Target, a VapC family toxin of a type II toxin-antitoxin system from Mesorhizobium: MVDSSVALNWVMPDEDRALTEDLMDIVATTGAVVPALFRIEVGNSLLMGARRKRIEDGYIHEALDLIGQLPLRVDKSGADYIWDTTIDLAAAYGLTLYDATYLESAIRLELPLATLDAGLARAAKLAGVPSPWPQQHV

Starting nanobody: QVQLVESGGGLVQAGGSLRLSCAASGFTFPIALMAWYRQAPGKEREWVAAIIVSTGNTKYADSVKGRFTISRDNAKNTVYLQMNSLKPEDTAVYYCYVLAKKYYWGQGTQVTVSA

Predicted starting complex, target first:
Amino acid sequence: MVDSSVALNWVMPDEDRALTEDLMDIVATTGAVVPALFRIEVGNSLLMGARRKRIEDGYIHEALDLIGQLPLRVDKSGADYIWDTTIDLAAAYGLTLYDATYLESAIRLELPLATLDAGLARAAKLAGVPSPWPQQHV
Amino acid sequence: QVQLVESGGGLVQAGGSLRLSCAASGFTFPIALMAWYRQAPGKEREWVAAIIVSTGNTKYADSVKGRFTISRDNAKNTVYLQMNSLKPEDTAVYYCYVLAKKYYWGQGTQVTVSA
């Protein structure tokens, strides 16, 4: 599992890629799974980056194309759990429902979870979900 | 059928060395990463070392840097952990970890370091 924070780090010009550069090589080999909301989150973050002048408007589609070249697959079953397991995980770990969607998919599919979000990374560690590239983020 | 076969564990005196092996077979999807974890009695399983298959890049836990070396045989899907300058606190069950389409665990091999 790869969340939007990792994907954005790969394409945002002013972010430090030291923690995620090796992760891109792993994803290129195995692919990665994302929830259906991933595209909305990435797209919205790029729109906000342009509105805040972090990127040029013309870069939005270039960044989306770069992410779209990655071997990403959508968890098609994840939506079935949102008002059941996913919301319970959100409550138990103090996560947003958006973040808990990533955690639920990782647990159910037996996948590691890569994120730059400290709250989600801590919840994944407590739930026994490994990072795909071993390191403590917090 | 995926199989991870660990070997090389045992009893060793402090300051000694061991070499762990993990042979991976039955994978129909490319392996991206191979790693070692360990679990001491009464503790949580912790990461020790990892290697990215495509680049050969390695990473180590701070507690083992300079003492342990992870390596891989490119012709075999086999990962090694060379453990030097062993300490009693290295006593644990060592688990092989493989990431391909999903992650896989070995059954573990016991390493015991006596004072």

The target site spans a helix bearing Asp22 and Ile26, a loop from Glu110 to Pro112, and a proline-rich stretch around Trp133. Numbering is sequential along each chain. All structures and outcomes here are computed predictions, untested by experiment.

Every swap is in the binder, and each candidate is compared with the parent sequence, the best design so far.

## Position 103

Problem: Is p.Tyr103His in CDR3 worth a try?

Solution: Probably, yes. A large gain in binding is predicted. Like tyrosine, histidine rests against target Glu110, Leu111, Pro112 and Pro130, but it adds two hydrogen bonds to the Glu110 backbone, one from its own backbone. The smaller ring may let the loops settle closer, although binder Leu99 loses contact with target Pro132. The swap is kept.

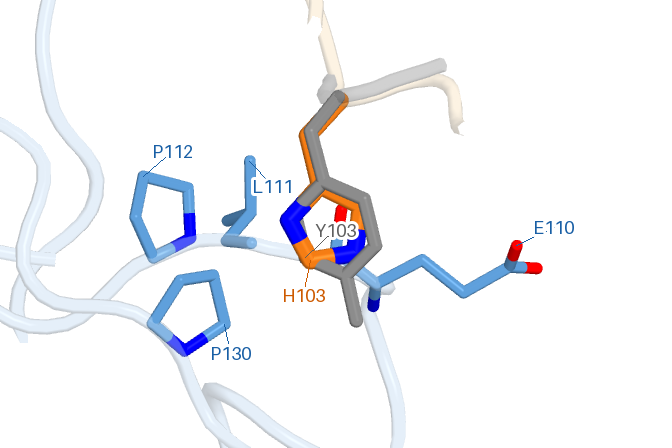
p.Tyr103His beside target Glu110, Leu111, Pro112 and Pro130, with the old side chain gray, the new one orange and target residues blue. The close-ups each come from a single predicted structure, whose polar contacts are dashed; some don't hold up in repeat predictions, and the text doesn't count them.

## Position 59

Problem: If built, would p.Lys59Arg in CDR2 beat the parent sequence?

Solution: Probably not; it is predicted to fall far short. Lys59 lies against target Trp133 and hydrogen-bonds to the Pro134 backbone. With arginine, no reliable complex emerges, so the contacts cannot explain why this charge-preserving swap fails here.

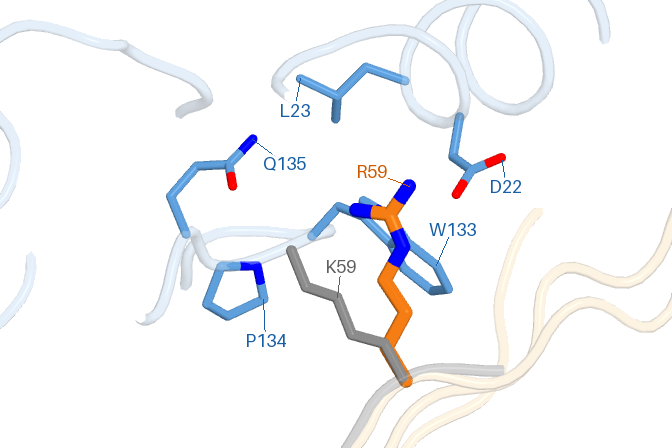
p.Lys59Arg overlaid on the parent pose, near target Trp133 and Pro134.

## Positions 51 and 59

Problem: Is p.Ile51Val + p.Lys59Arg, both in CDR2, worth pursuing?

Solution: No, predicted binding is far worse. Ile51 only grazes target Trp133, and shortening it does not rescue Arg59: the binder's placement remains uncertain. The parent sequence stands.

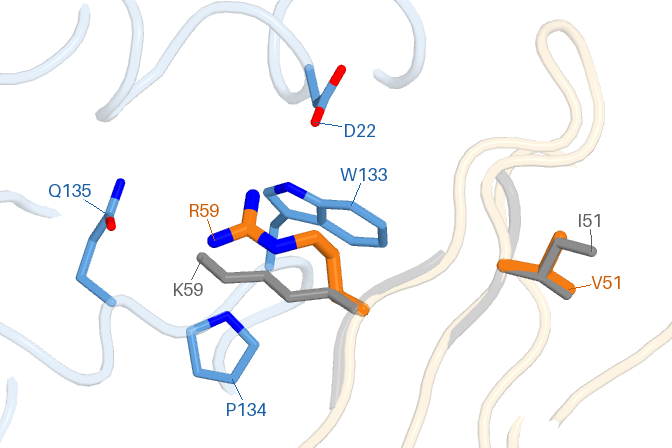
p.Ile51Val + p.Lys59Arg overlaid on the parent pose, near target Trp133 and Pro134.

## Positions 29, 51 and 101

Problem: Does p.Phe29Ser + p.Ile51Val + p.Lys101Glu bind more tightly or more loosely than the parent sequence?

Solution: More tightly, by prediction. CDR1 position 29 has no lasting target contact before or after, and Val51 still grazes target Trp133. In CDR3, Lys101 brushes target Thr30, Arg73 and Leu111, while glutamate brushes only Leu111. Binder His103 loses its side-chain hydrogen bond.

Reversing a positive charge near target Arg73 might help, but the contacts do not explain the gain, and no single swap can take credit. All three carry forward.

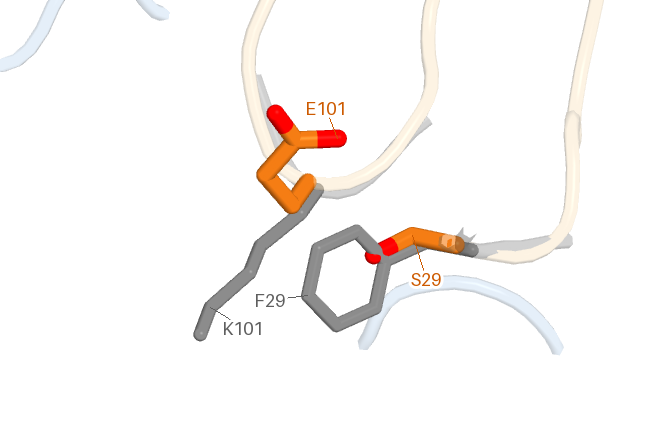
p.Phe29Ser and p.Lys101Glu, with no target residue close enough to draw.

## Positions 33, 52 and 103

Problem: What would you anticipate from p.Leu33His + p.Ile52Ala + p.His103Val?

Solution: A steep decline in predicted binding. In the parent sequence, Leu33 of CDR1 and Ile52 of CDR2 both cover target Ile26 and Trp133, while His103 holds the target's Glu110 loop. The candidate has no dependable pose. Added polarity and lost packing are plausible causes, but cannot be separated.

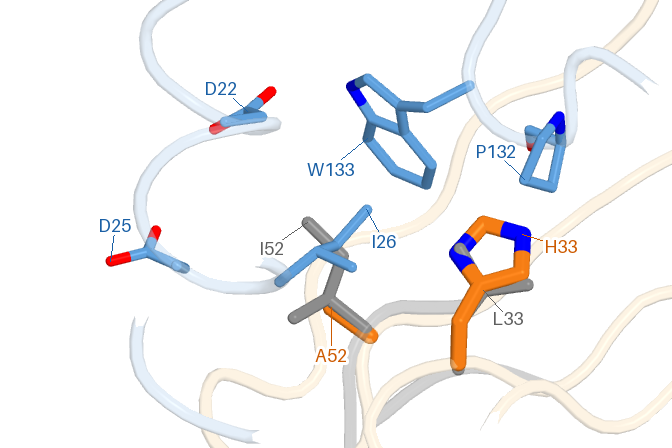
p.Leu33His and p.Ile52Ala overlaid on the parent pose, near target Ile26, Pro132 and Trp133.

## Position 33

Problem: Is p.Leu33Met worth making?

Solution: Not for binding; little change is expected. Methionine meets target Ile26, Pro132 and Trp133 just as leucine does, suggesting that either hydrophobic side chain suits this patch. The parent sequence retains leucine.

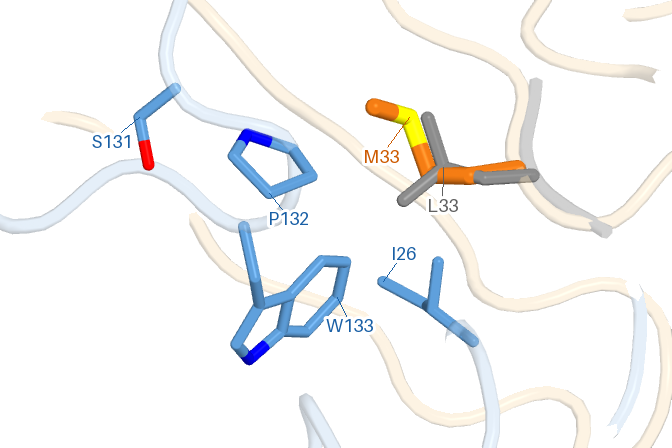
p.Leu33Met beside target Ile26, Pro132 and Trp133.

## Positions 33 and 59

Problem: Would p.Leu33Met + p.Lys59Arg, once built, outperform the parent sequence?

Solution: Most likely, yes; better binding is predicted. Met33 preserves leucine's contacts. Arg59 stays against target Trp133 and hydrogen-bonds to the backbones of both Trp133 and Pro134, where lysine bonds only to Pro134. Binder Trp47 gains target Gln135 and Gln136, and binder Leu99 regains Pro132, while binder Tyr37 and Trp105 leave target Pro130.

Since Met33 alone changes little, arginine appears to make the difference, perhaps through its additional hydrogen-bond donors. Its earlier failures suggest that it needs Met33, the intervening swaps at 29 and 101, or some combination. Both swaps are kept.

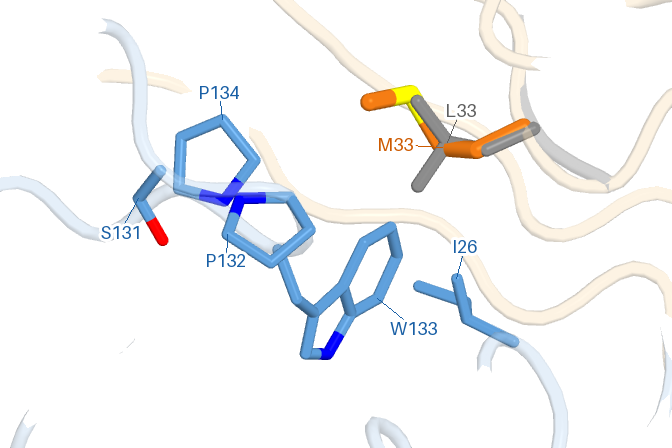
p.Leu33Met beside target Ile26, Pro132, Trp133 and Pro134.

## Positions 50 and 97

Problem: Does p.Ala50Val + p.Tyr97Trp merit pursuing?

Solution: No, it is predicted to bind worse. Val50 in CDR2 still meets target Trp133, and Trp97 in CDR3 reaches target Pro112 in addition to Pro130. The binder shifts, perhaps to accommodate the extra bulk. Its framework gains contacts with target Lys125, Pro130 and Ser131, but its Ala32 leaves target Ile26 and Thr29, and its Trp47 leaves Gln135. Neither swap is kept.

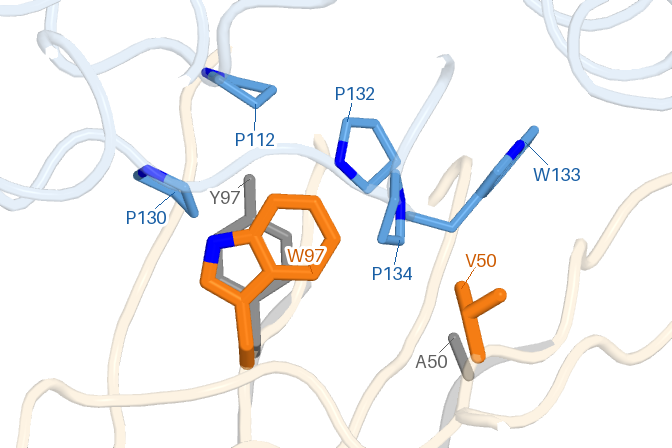
p.Ala50Val + p.Tyr97Trp beside target Pro112, Pro130 and Trp133.

## Positions 51 and 103

Problem: Would p.Val51Ala + p.His103Arg bind more tightly or more loosely?

Solution: Far more loosely, according to the prediction. Val51 hardly meets the target, whereas His103 nestles between the target's Glu110 loop and Pro130. A long, charged arginine may fit poorly there, though alanine could also disturb the binder's own packing. No convincing complex emerges to settle the matter.

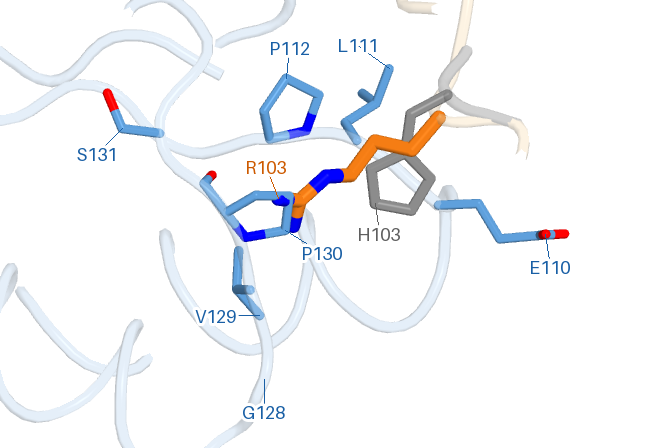
p.His103Arg overlaid on the parent pose, near target Glu110, Pro112 and Pro130.

## Position 97

Problem: If you tried p.Tyr97Phe, what would you expect?

Solution: A large decline in modelled binding. Tyr97 leans on target Pro130, and removing just its hydroxyl leaves the binder without a reliable placement. The hydroxyl therefore seems important, although it shows no hydrogen bond to the target that would explain why.

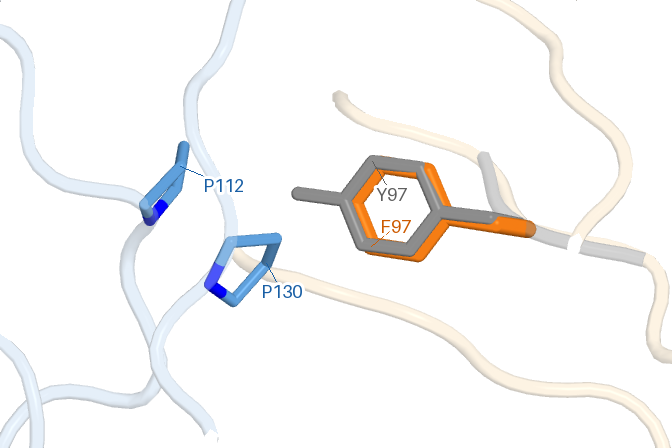
p.Tyr97Phe overlaid on the parent pose, near target Pro112 and Pro130.

## Positions 30 and 97

Problem: Consider p.Pro30Thr + p.Tyr97Gln. Worth it?

Solution: Probably not; binding is predicted to fall sharply. Pro30 in CDR1 only skims target Thr29 and Thr30, but may stiffen its own loop. Glutamine removes the aromatic ring that meets target Pro130. Either loss could account for the unresolved pose.

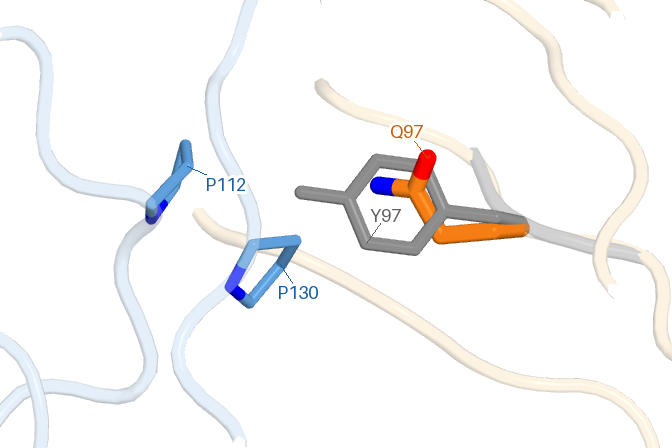
p.Tyr97Gln overlaid on the parent pose, near target Pro112 and Pro130.

## Positions 58 and 101

Problem: Assuming p.Thr58Ser + p.Glu101Tyr were built, would it beat the parent sequence?

Solution: Probably not; computed binding is much weaker. Thr58 in CDR2 lightly touches target Trp133, and Glu101 skims target Arg73 and Leu111. Such marginal contacts do not explain why the candidate lacks a credible pose.

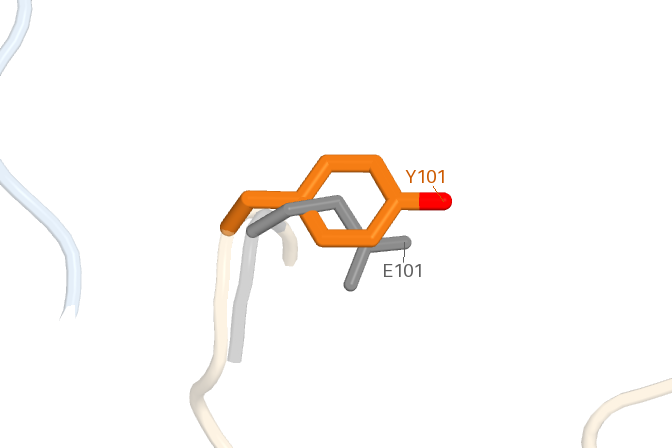
p.Glu101Tyr overlaid on the parent pose, with no target residue close enough to draw.

## Positions 32, 97 and 102

Problem: Is p.Ala32Ser + p.Tyr97Gly + p.Lys102Leu worth pursuing?

Solution: No, it is expected to bind far worse. Serine adds polarity where Ala32 of CDR1 meets target Ile26 and Thr29. Glycine removes the ring against target Pro130, and leucine cannot form the salt bridge from Lys102 of CDR3 to target Glu110. Any of these might explain why no trustworthy complex emerges.

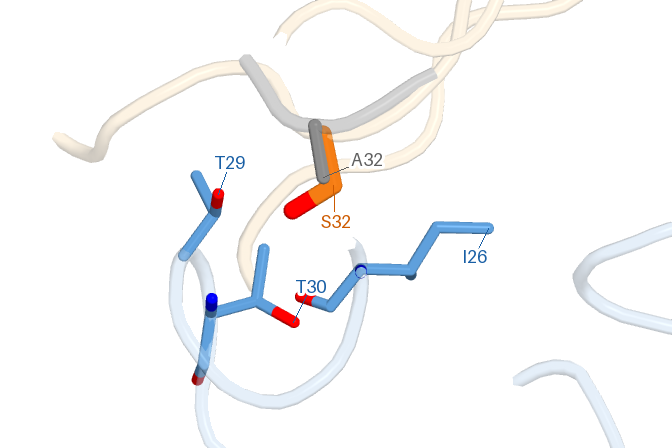
p.Ala32Ser overlaid on the parent pose, near target Ile26, Thr29 and Thr30.

## Position 54

Problem: Does p.Ser54Thr in CDR2 tighten or loosen binding?

Solution: Neither; it is predicted to bind about as well. Both small polar residues just brush target Asp25 and Thr29. Binder Tyr37 regains target Pro130, and binder Arg45 hydrogen-bonds to the target's Gly128 backbone, without evident benefit. Serine stays.

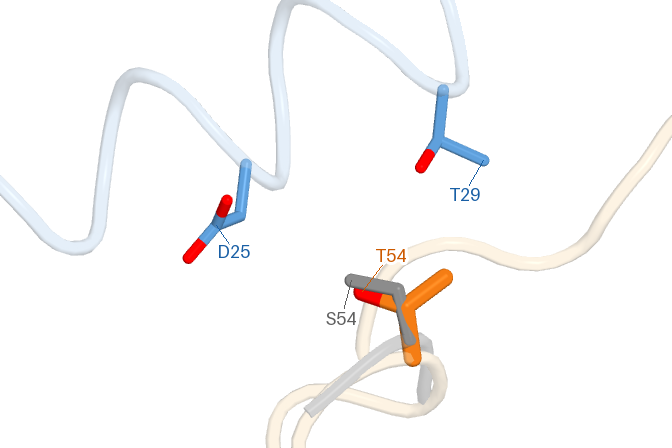
p.Ser54Thr beside target Asp25 and Thr29.

## Positions 59 and 99

Problem: What outcome would you anticipate for p.Arg59Ser + p.Leu99His?

Solution: A large predicted decline. Serine is probably too short to reproduce arginine's bonds to target Trp133 and Pro134, while histidine brings polarity where Leu99 of CDR3 covers target Pro112 and Pro132. The binder cannot be placed reliably, and neither swap can be blamed alone.

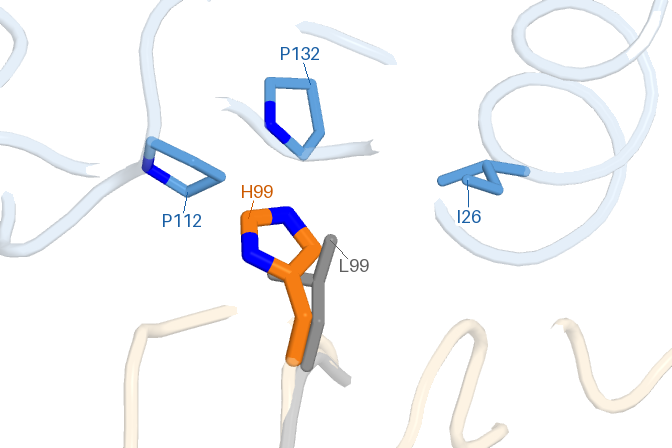
p.Leu99His overlaid on the parent pose, near target Ile26, Pro112 and Pro132.

## What the predictions favor

The best design is p.Phe29Ser + p.Leu33Met + p.Ile51Val + p.Lys59Arg + p.Lys101Glu + p.Tyr103His. It has a confidently modelled interface and is predicted to bind far better than the starting nanobody.

Final sequence: QVQLVESGGGLVQAGGSLRLSCAASGFTSPIAMMAWYRQAPGKEREWVAAVIVSTGNTRYADSVKGRFTISRDNAKNTVYLQMNSLKPEDTAVYYCYVLAEKHYWGQGTQVTVSA

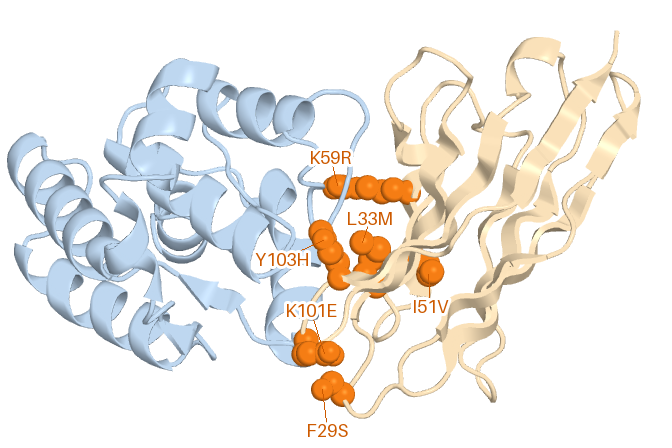
The final complex, with the target pale blue, the binder pale orange and side chains that differ from the start as orange spheres.

Around target Ile26 and Trp133, the predictions favor a hydrophobic binder surface: Ala32, Met33, Ala50 and Ile52, with Trp47 alongside. Polar contacts border it, from binder Asn57 to target Asp22 and from binder Asp62 to target Gln136 and His137. Binder position 59 suits a long hydrogen-bond donor, with arginine favored only in the final background.

Around target Glu110, Pro112 and Pro130, they favor binder Tyr97 with its hydroxyl, nonpolar Leu99, positively charged Lys102 and compact His103, the clearest single improvement.

They argue against phenylalanine at 97. Less decisively, because these swaps come in combinations, they also disfavor extra bulk at 50 and 97, histidine at 33 or 99, shortening 52 or 59, and valine or arginine at 103.